Designing a minibinder against FliJ

Target, the flagellar protein FliJ of Listeria welshimeri: MKREIQRKLIQIDETYRKNRLQIEEKLDELSDEQKRFHFYLESIFERMNVTSAHYEENQIDKRKIYTLIEHAEEESLQLTKNIKNKLEDRLNENQMLYSRKIRYYEEEERLLKKKGGYDNG

Starting minibinder: MKKKKKKLKKRKDKDDRVERRLKRIKKWLAEIREELEDAFDKPKKSRKGSTPTKDVVKEFIDLFEELEVGFKKFVEKIRKIL

Co-folded model of the target and the binder:
Amino acid sequence: MKREIQRKLIQIDETYRKNRLQIEEKLDELSDEQKRFHFYLESIFERMNVTSAHYEENQIDKRKIYTLIEHAEEESLQLTKNIKNKLEDRLNENQMLYSRKIRYYEEEERLLKKKGGYDNG
Amino acid sequence: MKKKKKKLKKRKDKDDRVERRLKRIKKWLAEIREELEDAFDKPKKSRKGSTPTKDVVKEFIDLFEELEVGFKKFVEKIRKIL
């Protein structure tokens, strides 16, 4: 009985660690994808600068071109932040579930000691 | 339980928010594209006689399409992460 509870506690710990690692890897992937998109936008920005050298300012509002790229980056950062927040919520939920499962089996162990008189000292 | 489950579904409805952002970006790109094409078709008779060539306008349009495609791919990738 005590050995079965200890096996459950080990399994709960291993599940918690596995879930945490998976979520942390997703947070790293999210950061990497945002960085890649940032550099992608910078590449487009540089090529637009080269192309725009041939336009007169009164024919094309170059500010609108720069604003487009800036807006796309701002939207990507907001989307990244929203997904990051959801992944962090999952980390908190995983920790809360872990704490509840640990508490449940620690109470079971305490009750078994009480019934068996197993620990007198 | 029903109210808690319904509230969680509303909070987790991230796809609709992302889709709305994508639609706004597409609309804005279409507006810029139309403005660029109008500048080519209706050159101003300003004191400067220079007008954009068809090749230069096409190059800008291609870059805007690259931006749209890249943004869509970024969104697809981060959706798979979640």

All structures and binding effects here are computed rather than measured, and may be mistaken.

1. What does p.Asp15Glu + p.Ile25Leu do? Binder Asp15 has no steady contact, while Ile25 rests against target Glu75. Prediction: The variant scores level with the start. Neither new residue holds a contact, suggesting that the touch on Glu75 matters little here. The start remains the incumbent, the best design so far, which only a higher-ranking variant replaces.

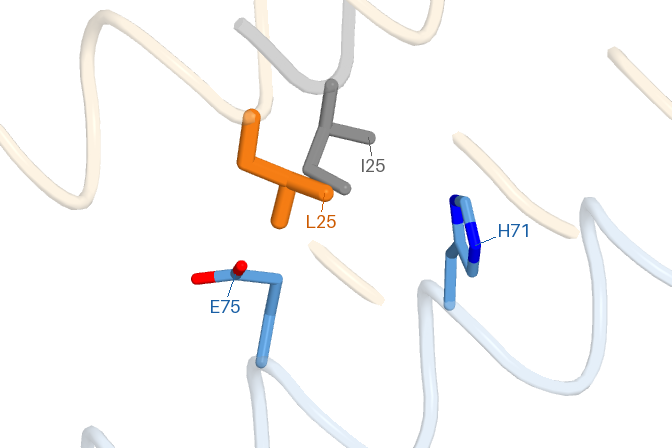
Mutation p.Ile25Leu near target His71 and Glu75, with the old side chain gray, the new one orange and target residues blue. Only one of the repeated predictions is pictured each time, with dashes for its possible hydrogen bonds; the discussion ignores those that don't recur across predictions.

2. How does p.Lys14Trp + p.Trp28His + p.Val56Ile + p.Ile78Phe fare? In order, the old residues touch target Lys86; Leu68 and His71; Tyr55; and Leu30, Leu79 and Ile83. Prediction: It ranks worse, and the binder shifts position. His28 loses target Leu68 and Phe78 loses Leu30. Both hydrophobic losses could matter, though neither is isolated.

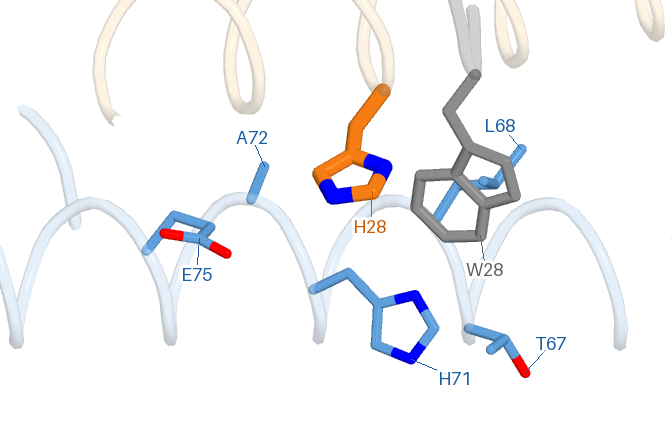
Mutation p.Trp28His beside target Thr67, Leu68, His71, Ala72 and Glu75.

3. What follows from p.Ser50Thr + p.Pro52Arg + p.Glu66Ala + p.Leu82Pro? Binder Ser50 has no steady partner and Pro52 grazes target Gln59. Glu66 forms a salt bridge with target Arg47, and Leu82 meets target Ile83, Lys86 and Arg90. Prediction: The ranking is essentially unchanged. The bridge disappears and Pro82 keeps only Ile83, while Arg52 hydrogen-bonds to the backbone of target His54. The lost contacts may be dispensable, or offset by the gain.

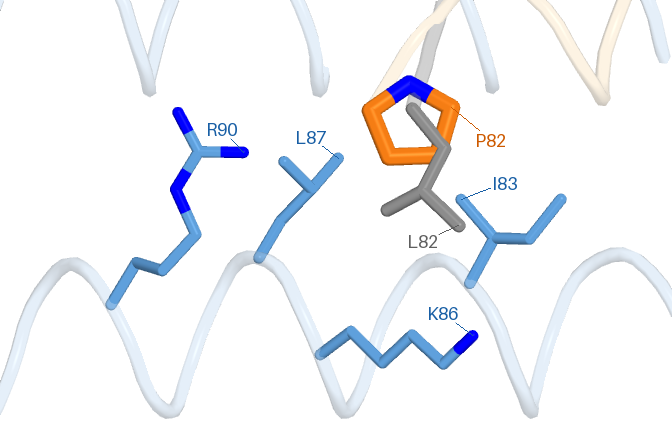
Mutation p.Leu82Pro with target Ile83, Lys86, Leu87 and Arg90.

4. What is the effect of p.Val57Leu + p.Ile81Leu? Binder Val57 has no steady contact; Ile81 lies against target Lys26, Glu29 and Leu30. Prediction: The pair is predicted to improve binding and becomes the incumbent. Leu81 keeps those neighbours and adds a backbone hydrogen bond with Lys26, while binder Ile78 reaches target Glu33. Leu57 remains out of contact. Leucine favors helices more than either old residue, so both mutations could help.

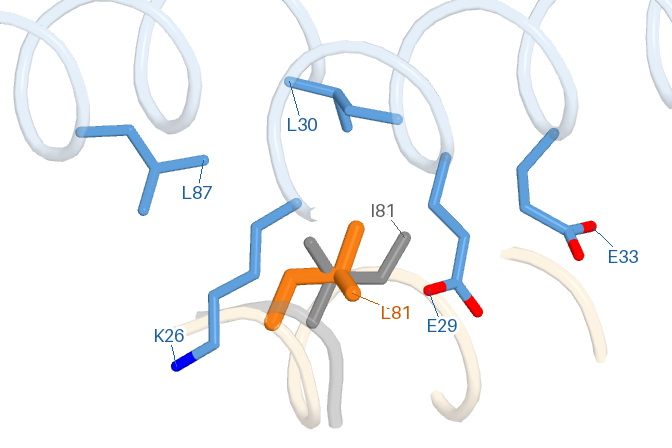
Mutation p.Ile81Leu among target Lys26, Glu29, Leu30, Glu33 and Leu87.

5. Where does p.Glu59Val + p.Leu63Ala rank? On the binder's second helix, Glu59 touches target Thr51 and hydrogen-bonds to Tyr55, and Leu63 covers target Arg47 and Met48. Prediction: It falls below the incumbent. Val59 retains only Thr51, and Ala63 only Met48. The shorter side chains probably leave this stretch less well covered, and valine cannot supply the hydrogen bond.

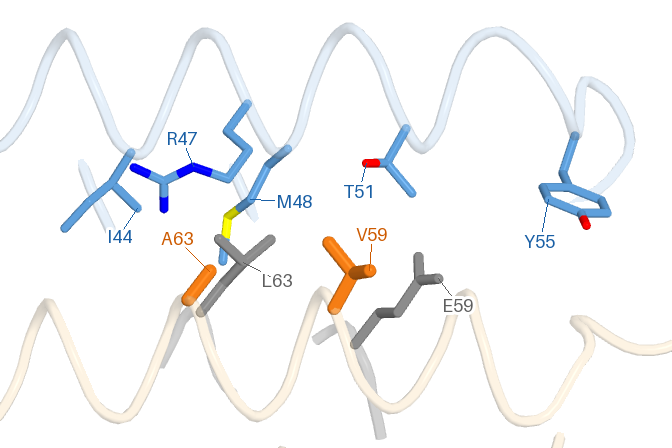
Mutations p.Leu63Ala and p.Glu59Val opposite target Ile44, Arg47, Met48, Thr51 and Tyr55.

6. What about p.Leu22Phe + p.Glu35Tyr + p.Phe71Tyr + p.Lys77Asn? Binder Leu22 touches target Leu79, Glu35 pairs with target Lys64, and Lys77 meets target Glu33. Phe71 sits among target Phe37, Ala72, Glu75 and Ser76. Prediction: This set is inferior by the score. Tyr35 cannot form the salt bridge, and Tyr71 hydrogen-bonds to the Ala72 backbone but leaves Glu75 and Ser76. Added hydrogen bonds, including Asn77's to Glu33, apparently fail to compensate.

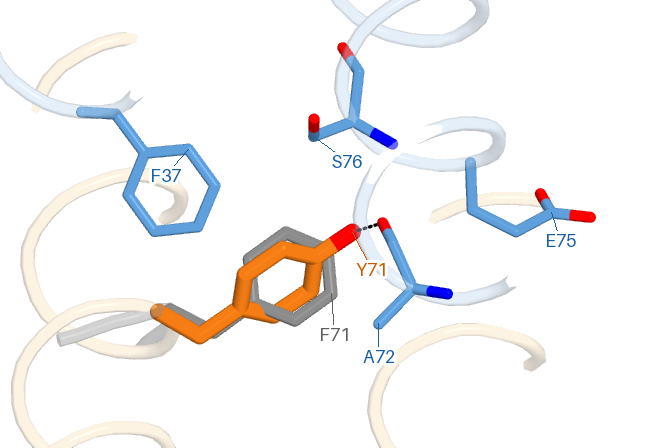
Mutation p.Phe71Tyr with target Phe37, Ala72, Glu75 and Ser76.

7. How does p.Leu67Met + p.Phe74Leu compare? Binder Leu67 nestles among target Leu41, Ile44, Leu68 and Ala72; Phe74 contacts target Glu33, Gln34, Phe37 and Ser76. Prediction: It scores far below the incumbent. Met67 loses Leu68 and Ala72, and Leu74 loses Gln34. Both remain hydrophobic, so shape probably matters in this central patch.

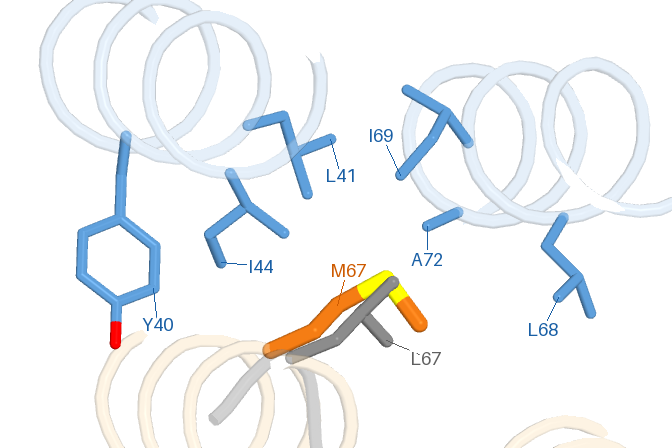
Mutation p.Leu67Met amid target Tyr40, Leu41, Ile44, Leu68, Ile69 and Ala72.

8. What happens with p.Leu63Val + p.Phe74Tyr? Binder Leu63 lies over target Arg47 and Met48, and Phe74 beside target Glu33, Gln34, Phe37 and Ser76. Prediction: The mutations are expected to impair binding. Both positions keep their partners, and Tyr74 adds a hydrogen bond to target Thr80, so their contacts do not explain the result. Valine's weaker helix preference or the cost of burying a hydroxyl might.

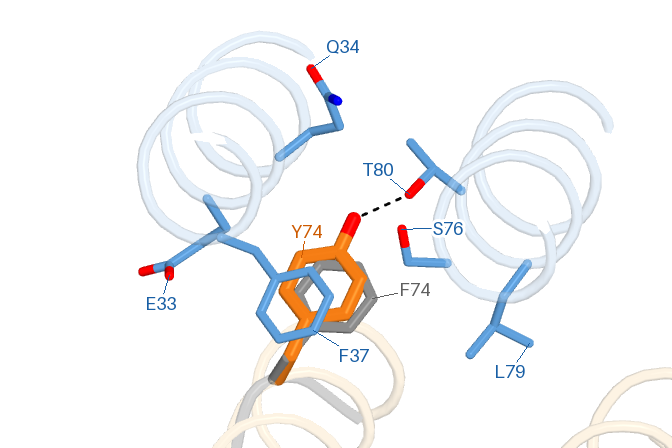
Mutation p.Phe74Tyr near target Glu33, Gln34, Phe37, Ser76, Leu79 and Thr80.

9. What comes of p.Arg24Lys + p.Phe60Ile? Binder Arg24 just brushes target Glu75, while Phe60 touches target Thr51, Ile60 and Ile65. Prediction: The incumbent stays ahead, as the variant ranks worse. Lys24 has no steady contact, and the new isoleucine trades target Thr51 for Met48. A short side chain that branches near the backbone may fit this site poorly.

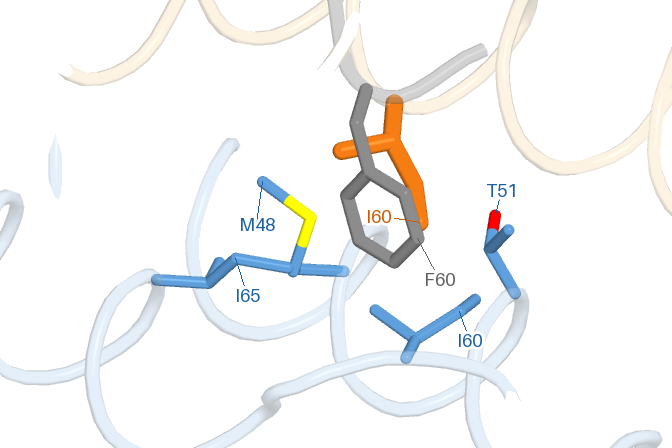
Mutation p.Phe60Ile with target Met48, Thr51, Ile60 and Ile65.

10. How does p.Glu66Arg + p.Leu67Met score? Binder Glu66 pairs with target Arg47, and Leu67 contacts target Leu41, Ile44, Leu68 and Ala72. Prediction: Below the incumbent. Arg66 brings positive charge close to Arg47, and Met67 exchanges Ala72 for target Ile69. Repulsion is plausible, but Met67 also featured in round 7's decline and may share the blame.

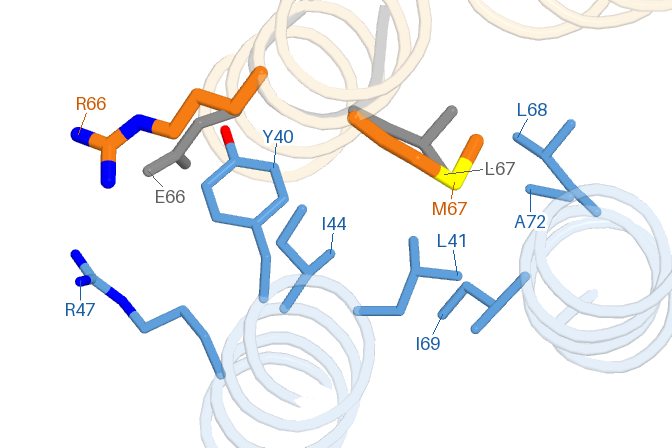
Mutations p.Leu67Met and p.Glu66Arg near target Leu41, Ile44, Arg47, Leu68, Ile69 and Ala72.

11. What does p.Glu35Asp + p.Phe71Tyr change? Binder Glu35 bridges to target Lys64; Phe71 touches target Phe37, Ala72, Glu75 and Ser76. Prediction: The design ranks worse. The shorter Asp35 hardly reaches Lys64, and Tyr71 loses Ala72. As in round 6, the bridge goes while tyrosine arrives, so their effects cannot be separated.

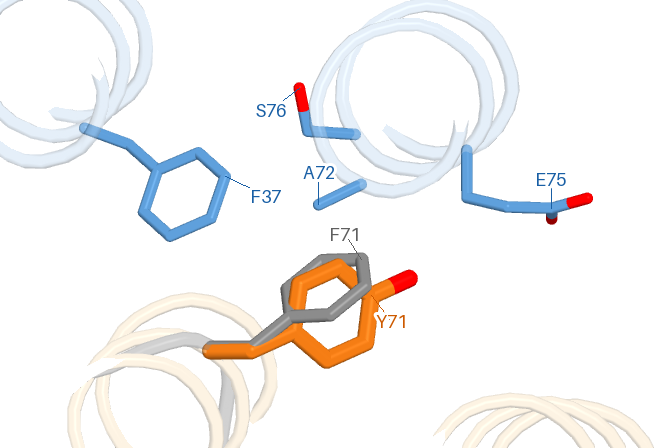
Mutation p.Phe71Tyr shown against target Phe37, Ala72, Glu75 and Ser76.

12. How does p.Val18Ile + p.Pro52Val + p.Ile78Leu + p.Leu82Phe perform? Binder Val18 touches target Asn82, and Pro52 target Gln59. Ile78 meets target Leu30, Glu33, Leu79 and Ile83, while Leu82 meets target Ile83, Lys86 and Arg90. Prediction: By the score, it is inferior. Ile18 moves to Leu79, Val52 only skims Gln59, Leu78 loses Glu33, and Phe82 loses the backbone hydrogen bond with Arg90. Several small misfits may add up.

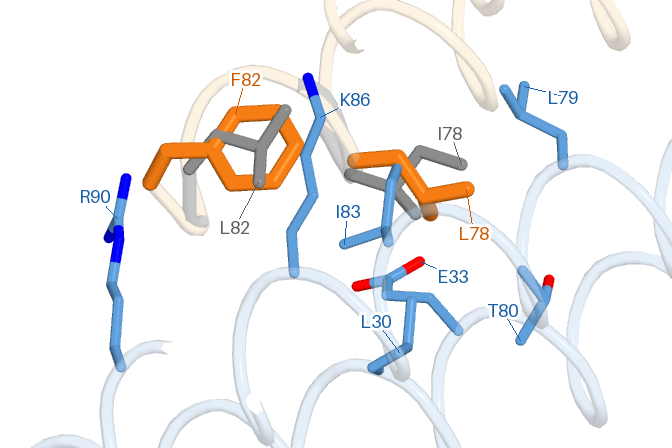
Mutations p.Ile78Leu and p.Leu82Phe near target Leu30, Glu33, Leu79, Ile83, Lys86 and Arg90.

13. What results from p.Asp15Arg + p.Leu81Lys? In the incumbent, Asp15 forms a salt bridge with target Lys86, and Leu81 lies against target Lys26, Glu29 and Leu30. Prediction: Modelled binding is greatly impaired. Arg15 scarcely touches Lys86, and Lys81 pairs with Glu29 but abandons Lys26 and Leu30. The new bridge seems a poor exchange for the old one plus leucine's hydrophobic contact.

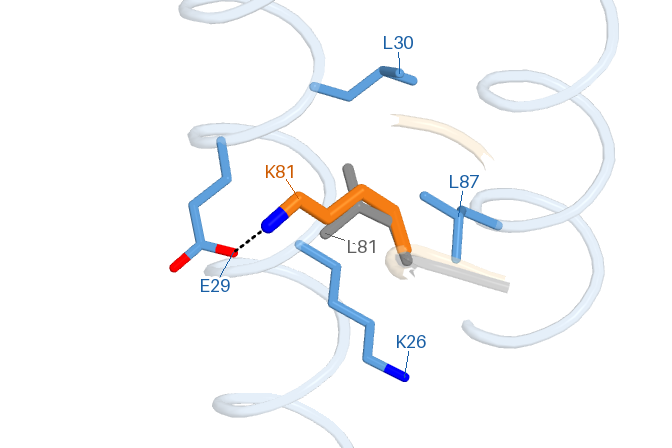
Mutation p.Leu81Lys beside target Lys26, Glu29, Leu30 and Leu87.

14. Where does p.Ser50Leu + p.Ile78Lys land? Binder Ser50 grazes target Asn58 and Gln59; Ile78 sits among target Leu30, Glu33, Leu79 and Ile83. Prediction: It ranks far worse. Leu50 has no steady contact, and Lys78 stays among the hydrophobic residues, hydrogen-bonding to the Leu30 backbone. Burying a charge there is the likeliest cost.

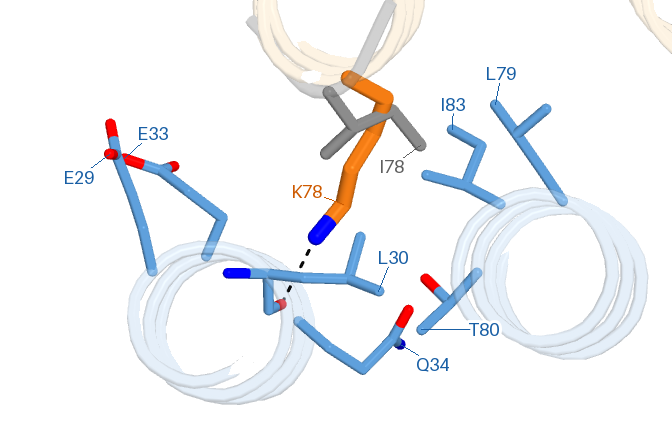
Mutation p.Ile78Lys among target Leu30, Glu33, Leu79 and Ile83.

15. What is the outcome of p.Val18Leu + p.Ile32Ala + p.Val56Ile + p.Lys77Arg? In order, the old residues contact target Asn82; Leu68; Tyr55 and Ile60; and Glu33. Prediction: It roughly ties, so the incumbent stays. Leu18 makes only glancing contacts, and the others keep their partners. These positions appear to tolerate some change in size.

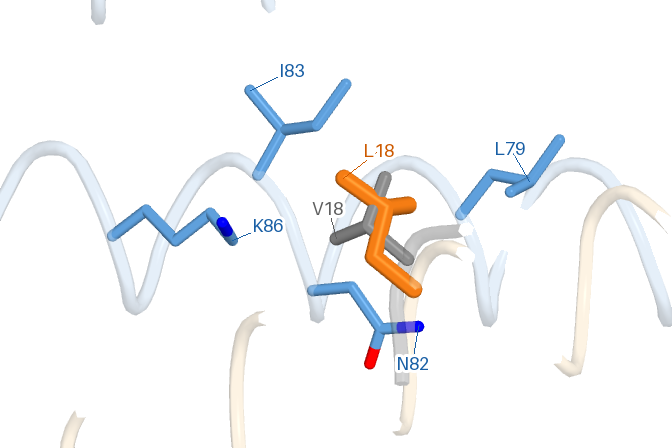
Mutation p.Val18Leu near target Leu79, Asn82, Ile83 and Lys86.

16. How does p.Ile25Leu + p.Ile32Leu + p.Ser46Ala + p.Leu82His rank? Binder Ile25 touches target Glu75, and Ile32 target Leu68. Loop residue Ser46 hydrogen-bonds to the backbone of target Asn58, while Leu82 meets target Ile83, Lys86 and Arg90. Prediction: It scores below the incumbent. Leu25 moves to target Ala72, Leu32 adds target Lys64, Ala46 loses contact, and His82 keeps only Ile83. Pro82 did likewise in round 3 without a net penalty, so the cause may lie elsewhere, perhaps in the lost loop bond.

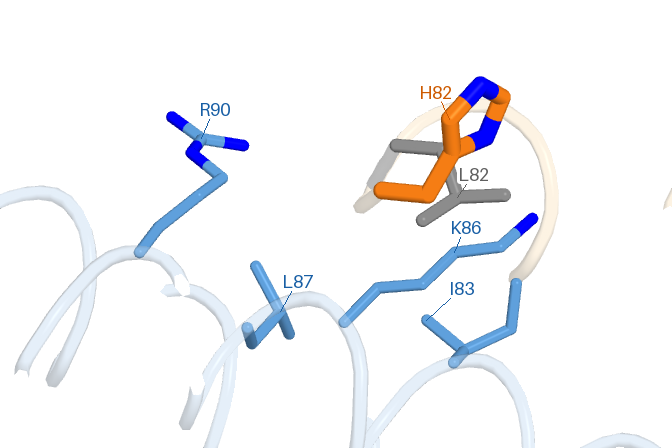
Mutation p.Leu82His with target Ile83, Lys86, Leu87 and Arg90.

17. What does p.Val18Leu + p.Leu29Met + p.Phe60Met + p.Gly70Leu bring? Binder Val18 touches target Asn82, and Leu29 has no steady partner. Phe60 meets target Thr51, Ile60 and Ile65, while Gly70 is only faintly in contact with target Phe37 and Tyr40. Prediction: The variant is superior by the score and becomes the incumbent, in a shifted position. On the target, Leu18 adds Leu79, Met29 reaches Leu68, Met60 settles against Met48, Ser52 and Tyr55, and Leu70 covers Phe37, Tyr40 and Leu41. Replacing glycine plausibly fills a gap and steadies the helix, although no mutation can be credited alone.

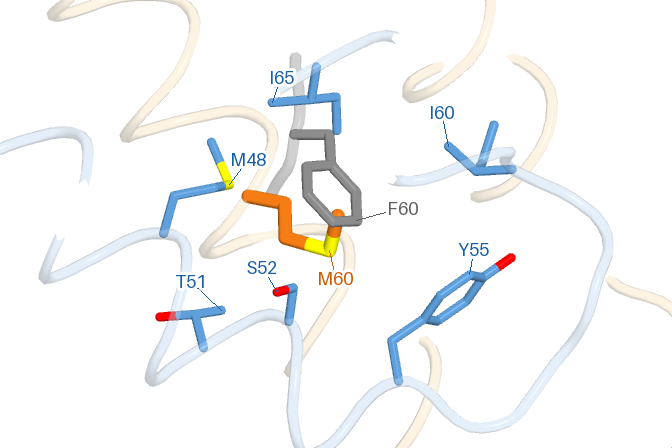
Mutation p.Phe60Met among target Met48, Thr51, Ser52, Tyr55, Ile60 and Ile65.

The best design carries the mutations of rounds 4 and 17. It ranks far better than the start, and its interface is predicted with confidence.

Final sequence: MKKKKKKLKKRKDKDDRLERRLKRIKKWMAEIREELEDAFDKPKKSRKGSTPTKDVLKEMIDLFEELEVLFKKFVEKIRKLL

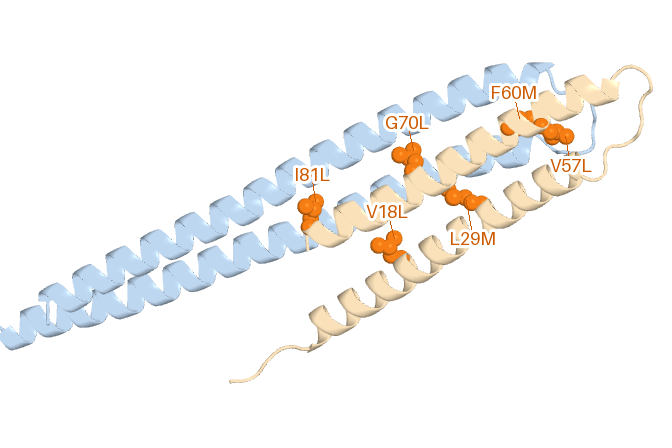
The final complex, with the target pale blue, the binder pale orange and side chains that differ from the start as orange spheres.

What does FliJ want from a binder? The predictions, all from grouped mutations, favor a well-fitted hydrophobic stripe along the second helix. Binder Met60 and Leu63 cover target Met48, Leu67 meets target Ile44, and Leu70, Phe71 and Phe74 gather around target Phe37. Ile78 and Leu81 cover target Leu30, with Ile78 also reaching Leu79 and Ile83. From the first helix, Trp28 and Met29 rest on target Leu68, and Leu18 on target Leu79.

Around this stripe, the favored design places acidic Asp15, Glu35 and Glu66 opposite target Lys86, Lys64 and Arg47, though the Arg47 bridge may be dispensable. The predictions argue against lysine at binder positions 78 and 81, arginine at 15 and 66, smaller side chains at 63, methionine at 67, tyrosine at 71, and leucine or tyrosine at 74. They favor extending hydrophobic contact over trading it for an extra polar bond.